A lone tryptophan sits on the sheet of this target, an HPr family phosphocarrier protein from a Planctomycetota bacterium, with a run of charged residues on the neighbouring strand. Our binder is a nanobody that lies against this surface. Every structure and binding outcome here is a computer prediction, with no assay behind it.

The target: MDERTEAERSARIVNTEGLHARPCHDVVSVALEYECEFRVACRGTQVDGRGVMTLMTLGAANGDELVLWARGEGAEELVERVARLVEAGFEQSA

The starting nanobody: DVQLVESGGGLVQAGGSLRVSCAASGRTLGNLAVGWFRQAPGKEREFVAAITAILGKTYYADSVKGRFTISRDSAKNTVYLQMNSLKPEDTAVYYCAAARLFRISRSPTDDEYDYWGQGTQVTVSS

The predicted pose of the binder on its target:
Amino acid sequence: MDERTEAERSARIVNTEGLHARPCHDVVSVALEYECEFRVACRGTQVDGRGVMTLMTLGAANGDELVLWARGEGAEELVERVARLVEAGFEQSA
Amino acid sequence: DVQLVESGGGLVQAGGSLRVSCAASGRTLGNLAVGWFRQAPGKEREFVAAITAILGKTYYADSVKGRFTISRDSAKNTVYLQMNSLKPEDTAVYYCAAARLFRISRSPTDDEYDYWGQGTQVTVSS
């Protein structure tokens, strides 16, 4: 691969309802600010993180740990920002 | 909130092999990038190998490429370092480390790792 930035970051889901529709929209809203390849994994399954419906298919619940991965300009910032949303329980409006 | 414990160190003759293990409690290692570092007396701690969480990509220091293999056993929540063709200069305390944020860089540094074990001694006699 080339010299583009690549990063991964883990984050644990703390909100009661987990990664449901509203949290998925929040994640995608952040991801779309970047021109990065972005993936989200849970329990060994990974999906494209730039789509609400694909994120919802993870079925991630309270207590599950996500792994966030990105490649492209701003990849580290992207995974950190999404990790902060997850760790805050999605209580901040984007 | 993860505790890392290395094991499997010992005394081995040059040319021999040894496998060290890094086991975790408190959370799964499968969601963290894991690295091995080593430190010989009087020297700076140096990077040895790492394995990423999502893609399972492996990285090795030039001094160990072709001789050491890092791997992950998710079922046992353990990461291994298989060390073959050992040399006296491989003598060191080997540390397991884990990172919540792992950056691909030309020179991994120990300040990028959040959790550290207490180390296991590997001694290679000539």

Numbering runs sequentially along each chain, without an antibody scheme. The nanobody's CDR3 pairs backbone to backbone with target E6, E8 and S10. CDR2 rests on the tryptophan, W69, and nearby A41 and V67, while CDR1 reaches E65. Each mutant is built from, and compared with, the baseline: the best design so far.

## K57R

Is K57R predicted to make the binder stickier? No, about equally sticky, so K57 stays. This CDR2 lysine forms a salt bridge with target E6 but also sits near the like charge of target R71. Arginine loses the bridge and keeps the awkward neighbour, which suggests the bridge contributes little.

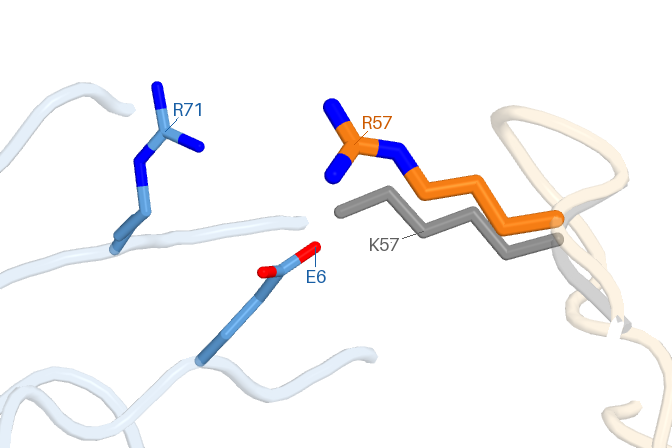
K57R beside target E6 and R71, with the old side chain gray, the new one orange and target residues blue. Only one of the repeated predictions is pictured each time, with dashes for its possible hydrogen bonds; the discussion ignores those that don't recur across predictions.

## I104Y

Does I104Y sacrifice predicted binding strength? No, strength improves greatly, and this mutant becomes the baseline. In CDR3, isoleucine pairs with the backbone of target E6 and packs against that residue alone. Tyrosine keeps this, spreads over target A7, E8 and W69, and hydrogen-bonds to E8. A broad ring with a polar tip seems well suited to a patch that is part aromatic, part charged, even though binder R27 loses its hydrogen bond to target S10.

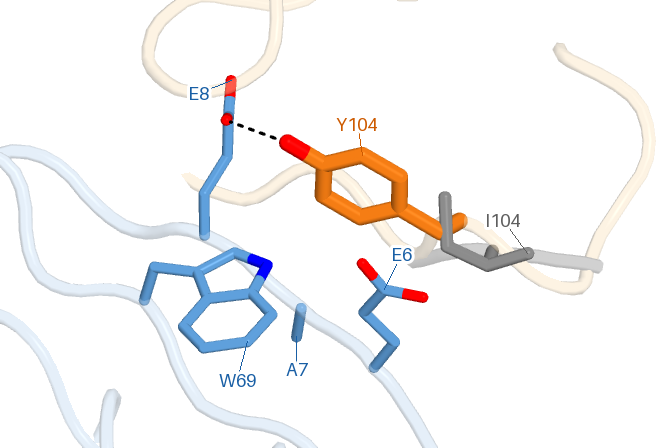
I104Y with target E6, A7, E8 and W69.

## L101Y

Good or bad for predicted binding: L101Y? Bad, so leucine stays. This CDR3 residue lies against target R9, and tyrosine adds packing on A7. The extra contact doesn't explain the decline.

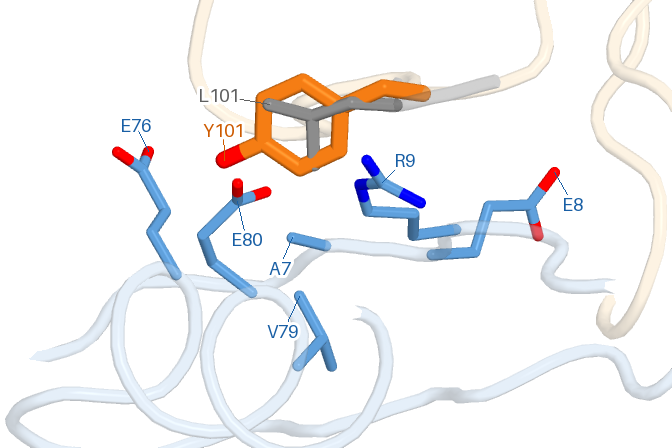
L101Y among target A7, R9, E76 and their neighbours.

## L32W, I54T and L101Y

Is modelled binding impaired by L32W, I54T and L101Y together? Yes, severely, and all are dropped. In the baseline, CDR1's L32 grazes target S10, CDR2's I54 packs against V67 and W69, and L101 rests on R9. The mutant has no reliable placement on the target. Threonine's smaller, more polar side chain may cover the sheet poorly, but no single mutation can be blamed.

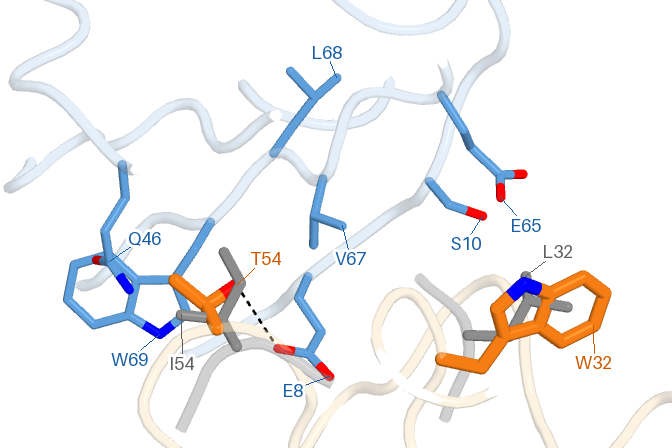
I54T and L32W near target S10, V67 and W69.

## I54R

Compared with the baseline, does I54R improve predicted binding? No, it declines sharply, and isoleucine stays. I54 makes a backbone hydrogen bond to target E8 and lays its side chain over V67 and W69. With arginine, the binder finds no convincing pose. A charge is probably unwelcome on this greasy patch.

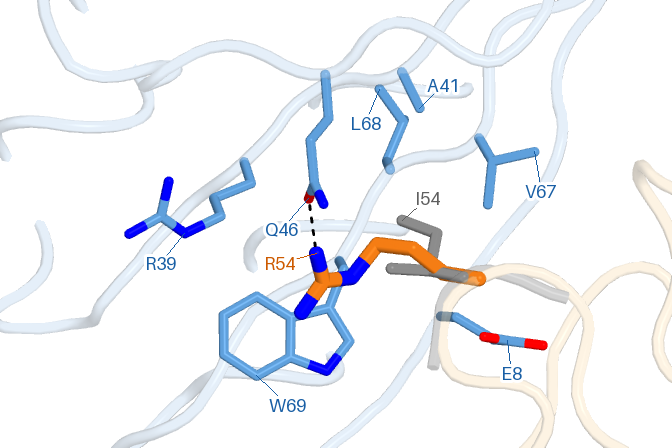
I54R facing target E8, R39, V67 and W69.

## L55N

Is L55N expected to make the binder stickier? Yes, stickier, and it joins the baseline. Leucine in CDR2 packs against target W69, whereas the smaller, polar asparagine only brushes W69 and Q46. Less contact is no obvious reason for a gain, though neighbouring binder I54 now also packs against target A41 and Q46, so the loop may settle better.

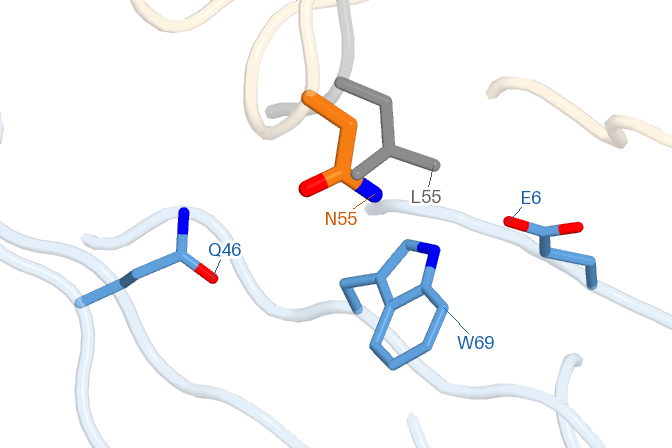
L55N near target Q46 and W69.

## R103K, Y104E and S105N

Do R103K, Y104E and S105N together sacrifice predicted strength? Yes, a great deal, and none is kept. Within this CDR3 stretch, lysine preserves arginine's packing and salt bridge with target E76, and asparagine, like serine, makes only glancing contact. Glutamate at 104 keeps the backbone pairing but gives up tyrosine's packing and its hydrogen bond to target E8, and puts a negative charge beside E6. That makes it the likeliest culprit, though it isn't tested alone.

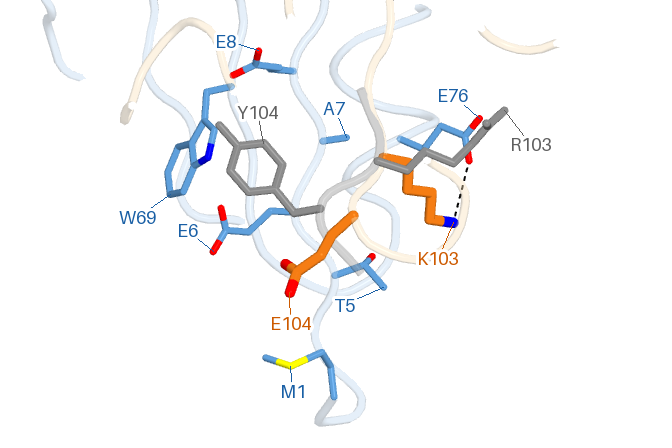
Y104E and R103K with target E6, E8, W69 and E76.

## Y104I

Good or bad for modelled binding: Y104I? Bad, so tyrosine stays. Restoring isoleucine keeps the backbone pairing and packing at target E6 but loses the contacts with A7, E8 and W69. A new hydrogen bond from binder N55 to target Q46 doesn't compensate, which supports the idea that tyrosine's reach matters.

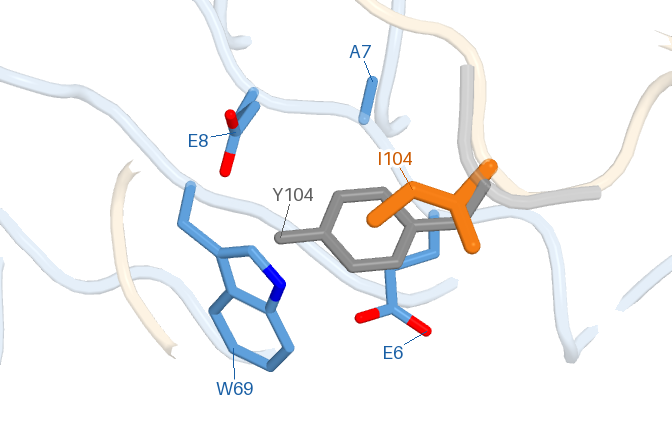
Y104I with target E6, A7, E8 and W69.

## I54R alongside N55

Is predicted binding impaired by I54R, now that position 55 is asparagine? Yes, impaired, and I54 remains. This time arginine finds a pose, hydrogen-bonding to target Q46 and still packing on Q46 and W69. But it abandons A41 and V67 and brings its charge close to target R39. The polar contacts seem poor compensation for lost hydrophobic packing and likely repulsion.

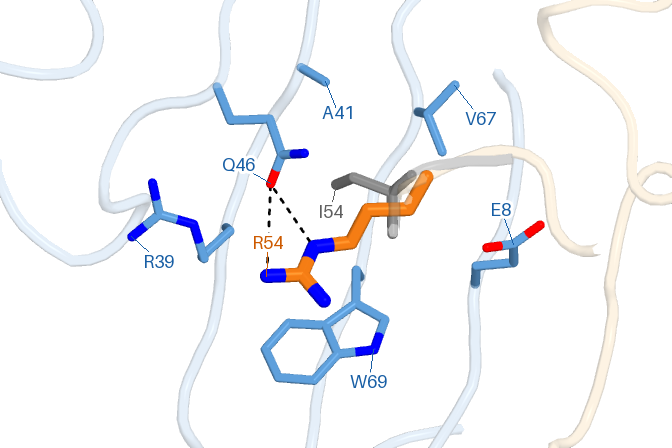
I54R among target R39, A41, Q46, V67 and W69.

## L32H

Does L32H improve on the baseline's predicted binding? No, it is on a par, so leucine stays. Leucine in CDR1 hardly reaches target S10, while histidine packs against it and forms a hydrogen bond. That bond may be worth little more than the ones to water it replaces.

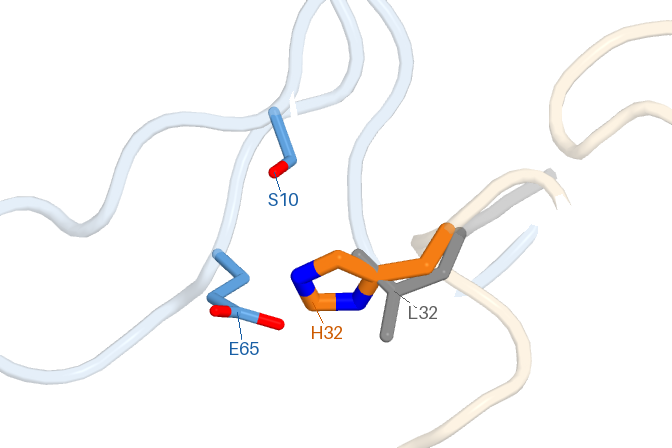
L32H near target S10 and E65.

## Y104D

Is Y104D predicted to make the binder stickier? No, less sticky, and it is discarded. Tyrosine's contacts with target E6, A7, E8 and W69 vanish, backbone pairing included. The nanobody adopts a different pose, with aspartate forming a salt bridge to target R39. A short, acidic side chain seems a poor fit between the target's glutamates.

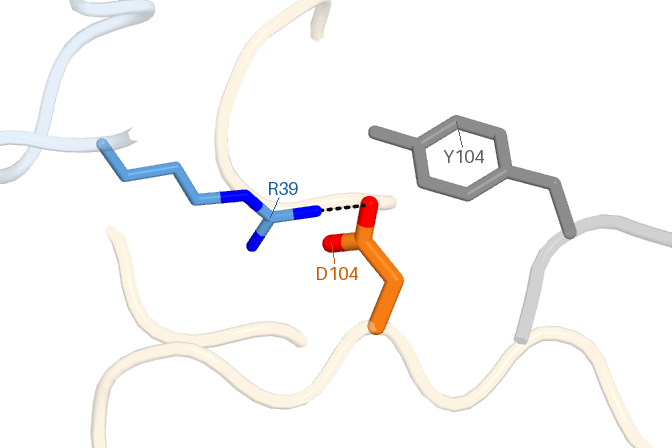
Y104D with target R39, the old binder laid onto the new pose.

## I54M, L101Y and S105N

Do I54M, L101Y and S105N together sacrifice computed binding strength? No, strength improves, and all three enter the baseline. Flexible, nonpolar methionine keeps isoleucine's contacts, extends to target V40 and adds a backbone hydrogen bond with Q46. Y101 reaches beyond target R9 to A7 and E76, hydrogen-bonding to the latter. N105 replaces serine's light touch with a hydrogen bond to the target's E6 backbone.

Meanwhile, binder N31 loses its hydrogen bond to target E65, R103 loses its salt bridge to E76, and R27 no longer sits near the like charge of target R12. The credit belongs to the set, especially as L101Y alone was a predicted setback on an earlier baseline.

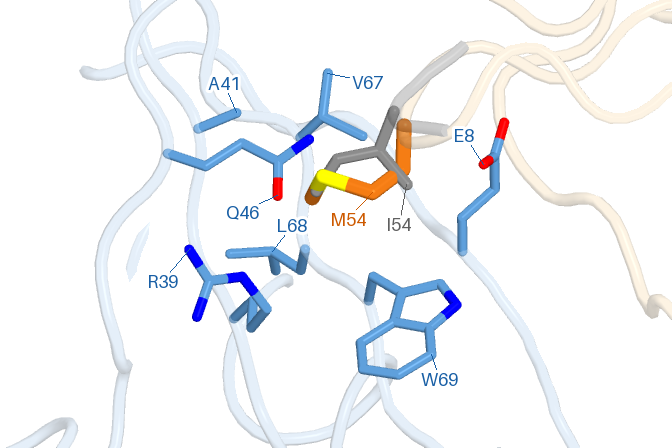
I54M with target A41, Q46, V67 and W69.

## K57R alongside M54

Good or bad for predicted binding: K57R on this baseline? Neither, so lysine stays. Here K57 has no lasting contact with the target, and arginine gains a salt bridge to E6 while approaching R71. Attraction and repulsion may offset each other, but neither losing this bridge earlier nor gaining it now seems to matter.

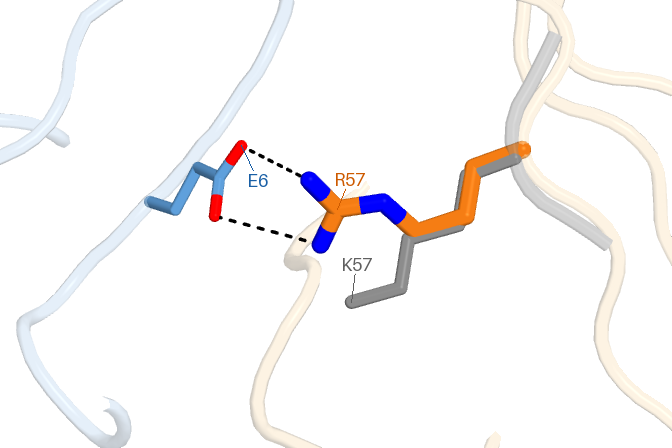
K57R beside target E6.

## G30S

Is computed binding impaired by G30S? No, it's preserved, and the baseline keeps glycine. Neither residue holds a contact with the target from this CDR1 position. The binder's N31 hydrogen bond and R103 salt bridge return, as does R27's closeness to target R12, with no net effect.

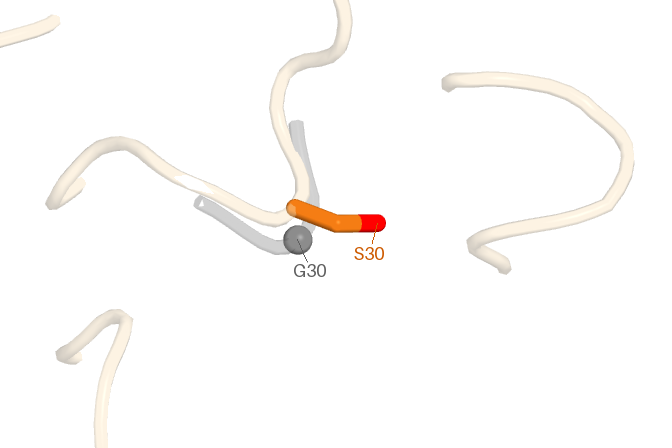
G30S, with no target residue close enough to draw.

## R100H, F102L and N105F

Against the baseline, do R100H, F102L and N105F improve predicted binding? No, it declines, and none is carried forward. In CDR3, H100 and L102 keep the backbone pairing with target S10 and E8, and histidine adds a hydrogen bond to S10. But leucine loses phenylalanine's packing on E8, F105 trades the bond to E6's backbone for packing on T5, and binder Y101 loses its bond to target E76. Any of these losses could contribute.

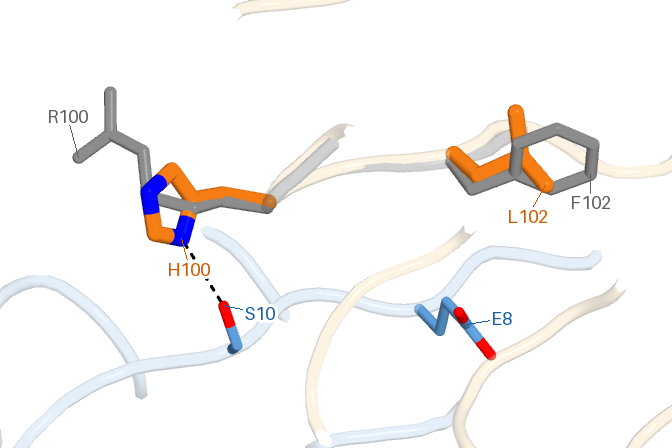
R100H and F102L with target E8 and S10.

## N105D

Is N105D expected to make the binder stickier? No, about equally sticky, so N105 stays. Aspartate loses the hydrogen bond to the target's E6 backbone and merely skims the stretch from E3 to E6. Binder R103 gains packing on target T5 and regains its salt bridge with E76. Either that compensates or the lost bond matters little.

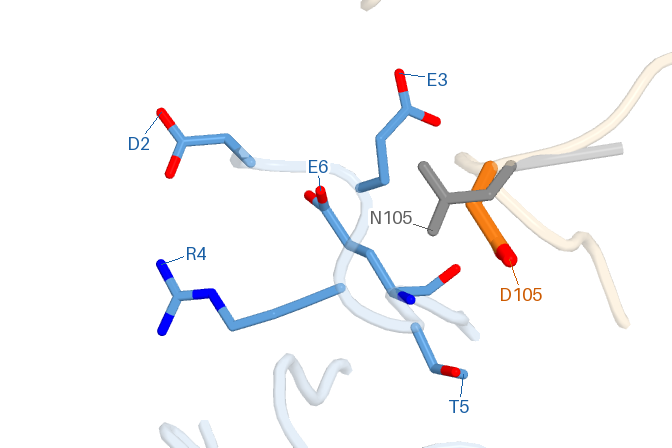
N105D beside target D2 through E6.

## N31I

Does N31I sacrifice predicted strength? Yes, heavily, and asparagine stays. This CDR1 residue packs against target E65 and V67, and with isoleucine no dependable pose emerges. A branched, greasy side chain may sit badly against E65's charge, where asparagine can sometimes hydrogen-bond.

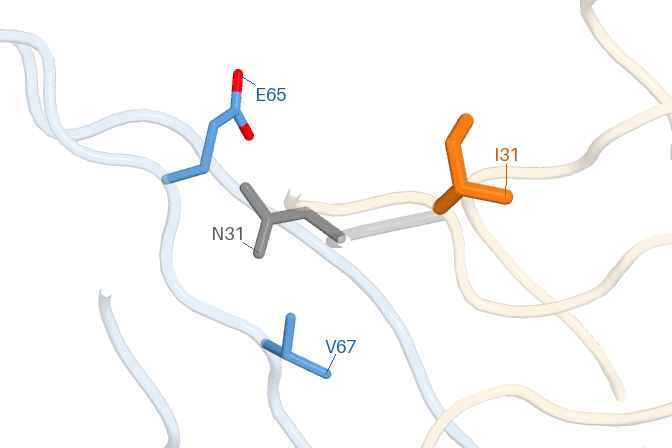
N31I with target E65 and V67.

## R27N, M54S and F102W

Good or bad for modelled binding: R27N, M54S and F102W together? Very bad, and all are rejected. The mutant cannot be placed with confidence. R27N removes the charge behind CDR1's salt bridge to target E65, M54S removes most of the side chain covering A41, V67 and W69, and F102W enlarges the ring resting on E8. Their effects can't be separated.

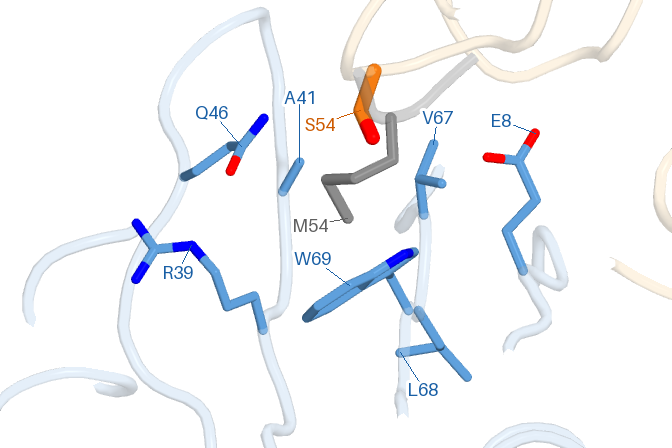
M54S near target A41, V67 and W69, the mutant laid onto the earlier design's pose.

## R100N

Is predicted binding impaired by R100N? No, it's preserved, and the baseline keeps arginine. Both residues pair with the backbone of target S10, and asparagine adds another hydrogen bond there. Elsewhere, the same contacts return as with G30S. This CDR3 position seems to work mainly through its backbone.

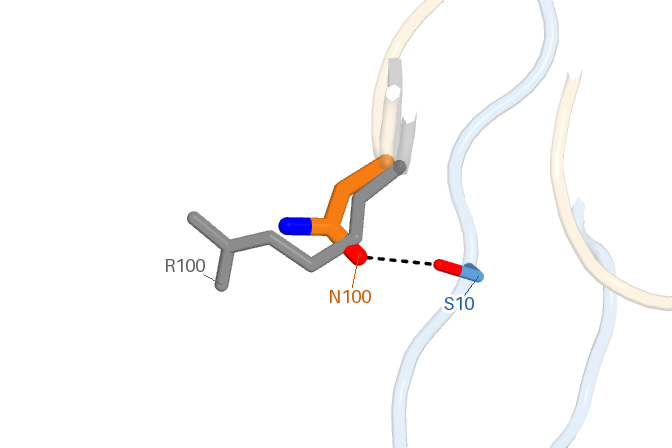
R100N with target S10.

## What this target wants

The best design carries I54M, L55N, L101Y, I104Y and S105N. It has a confidently modelled interface and is predicted to bind far better than the start.

Its sequence: DVQLVESGGGLVQAGGSLRVSCAASGRTLGNLAVGWFRQAPGKEREFVAAITAMNGKTYYADSVKGRFTISRDSAKNTVYLQMNSLKPEDTAVYYCAAARYFRYNRSPTDDEYDYWGQGTQVTVSS

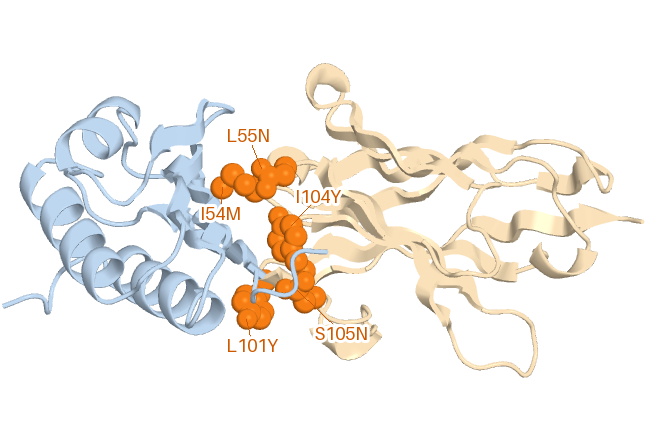
The final complex, with the target pale blue, the binder pale orange and side chains that differ from the start as orange spheres.

The predictions favor a CDR3 whose positions 100, 102 and 104 pair with the backbone of target S10, E8 and E6. The clearest side-chain preference is tyrosine at 104, spanning that strand and W69 and hydrogen-bonding to E8. Isoleucine fares worse there, as does each mutant with an acid at that position.

In CDR2, they favor a sizeable nonpolar residue at 54, isoleucine or methionine, over target A41, V67 and W69, with asparagine preferred to leucine at 55. Avoid arginine at 54, and be wary of small polar residues there, which appear only in poorly performing combinations. Y101 and N105 are supported only as a set with M54.

In CDR1, they favor keeping polar N31 against target E65 and V67 and avoiding isoleucine there. Binder R27, F102 and R103 also contact the target, but are never tested singly. Positions 30, 32, 57, 100 and 105 tolerate the single swaps tried, and an extra hydrogen bond or salt bridge at 32, 57 or 100 brings no predicted gain.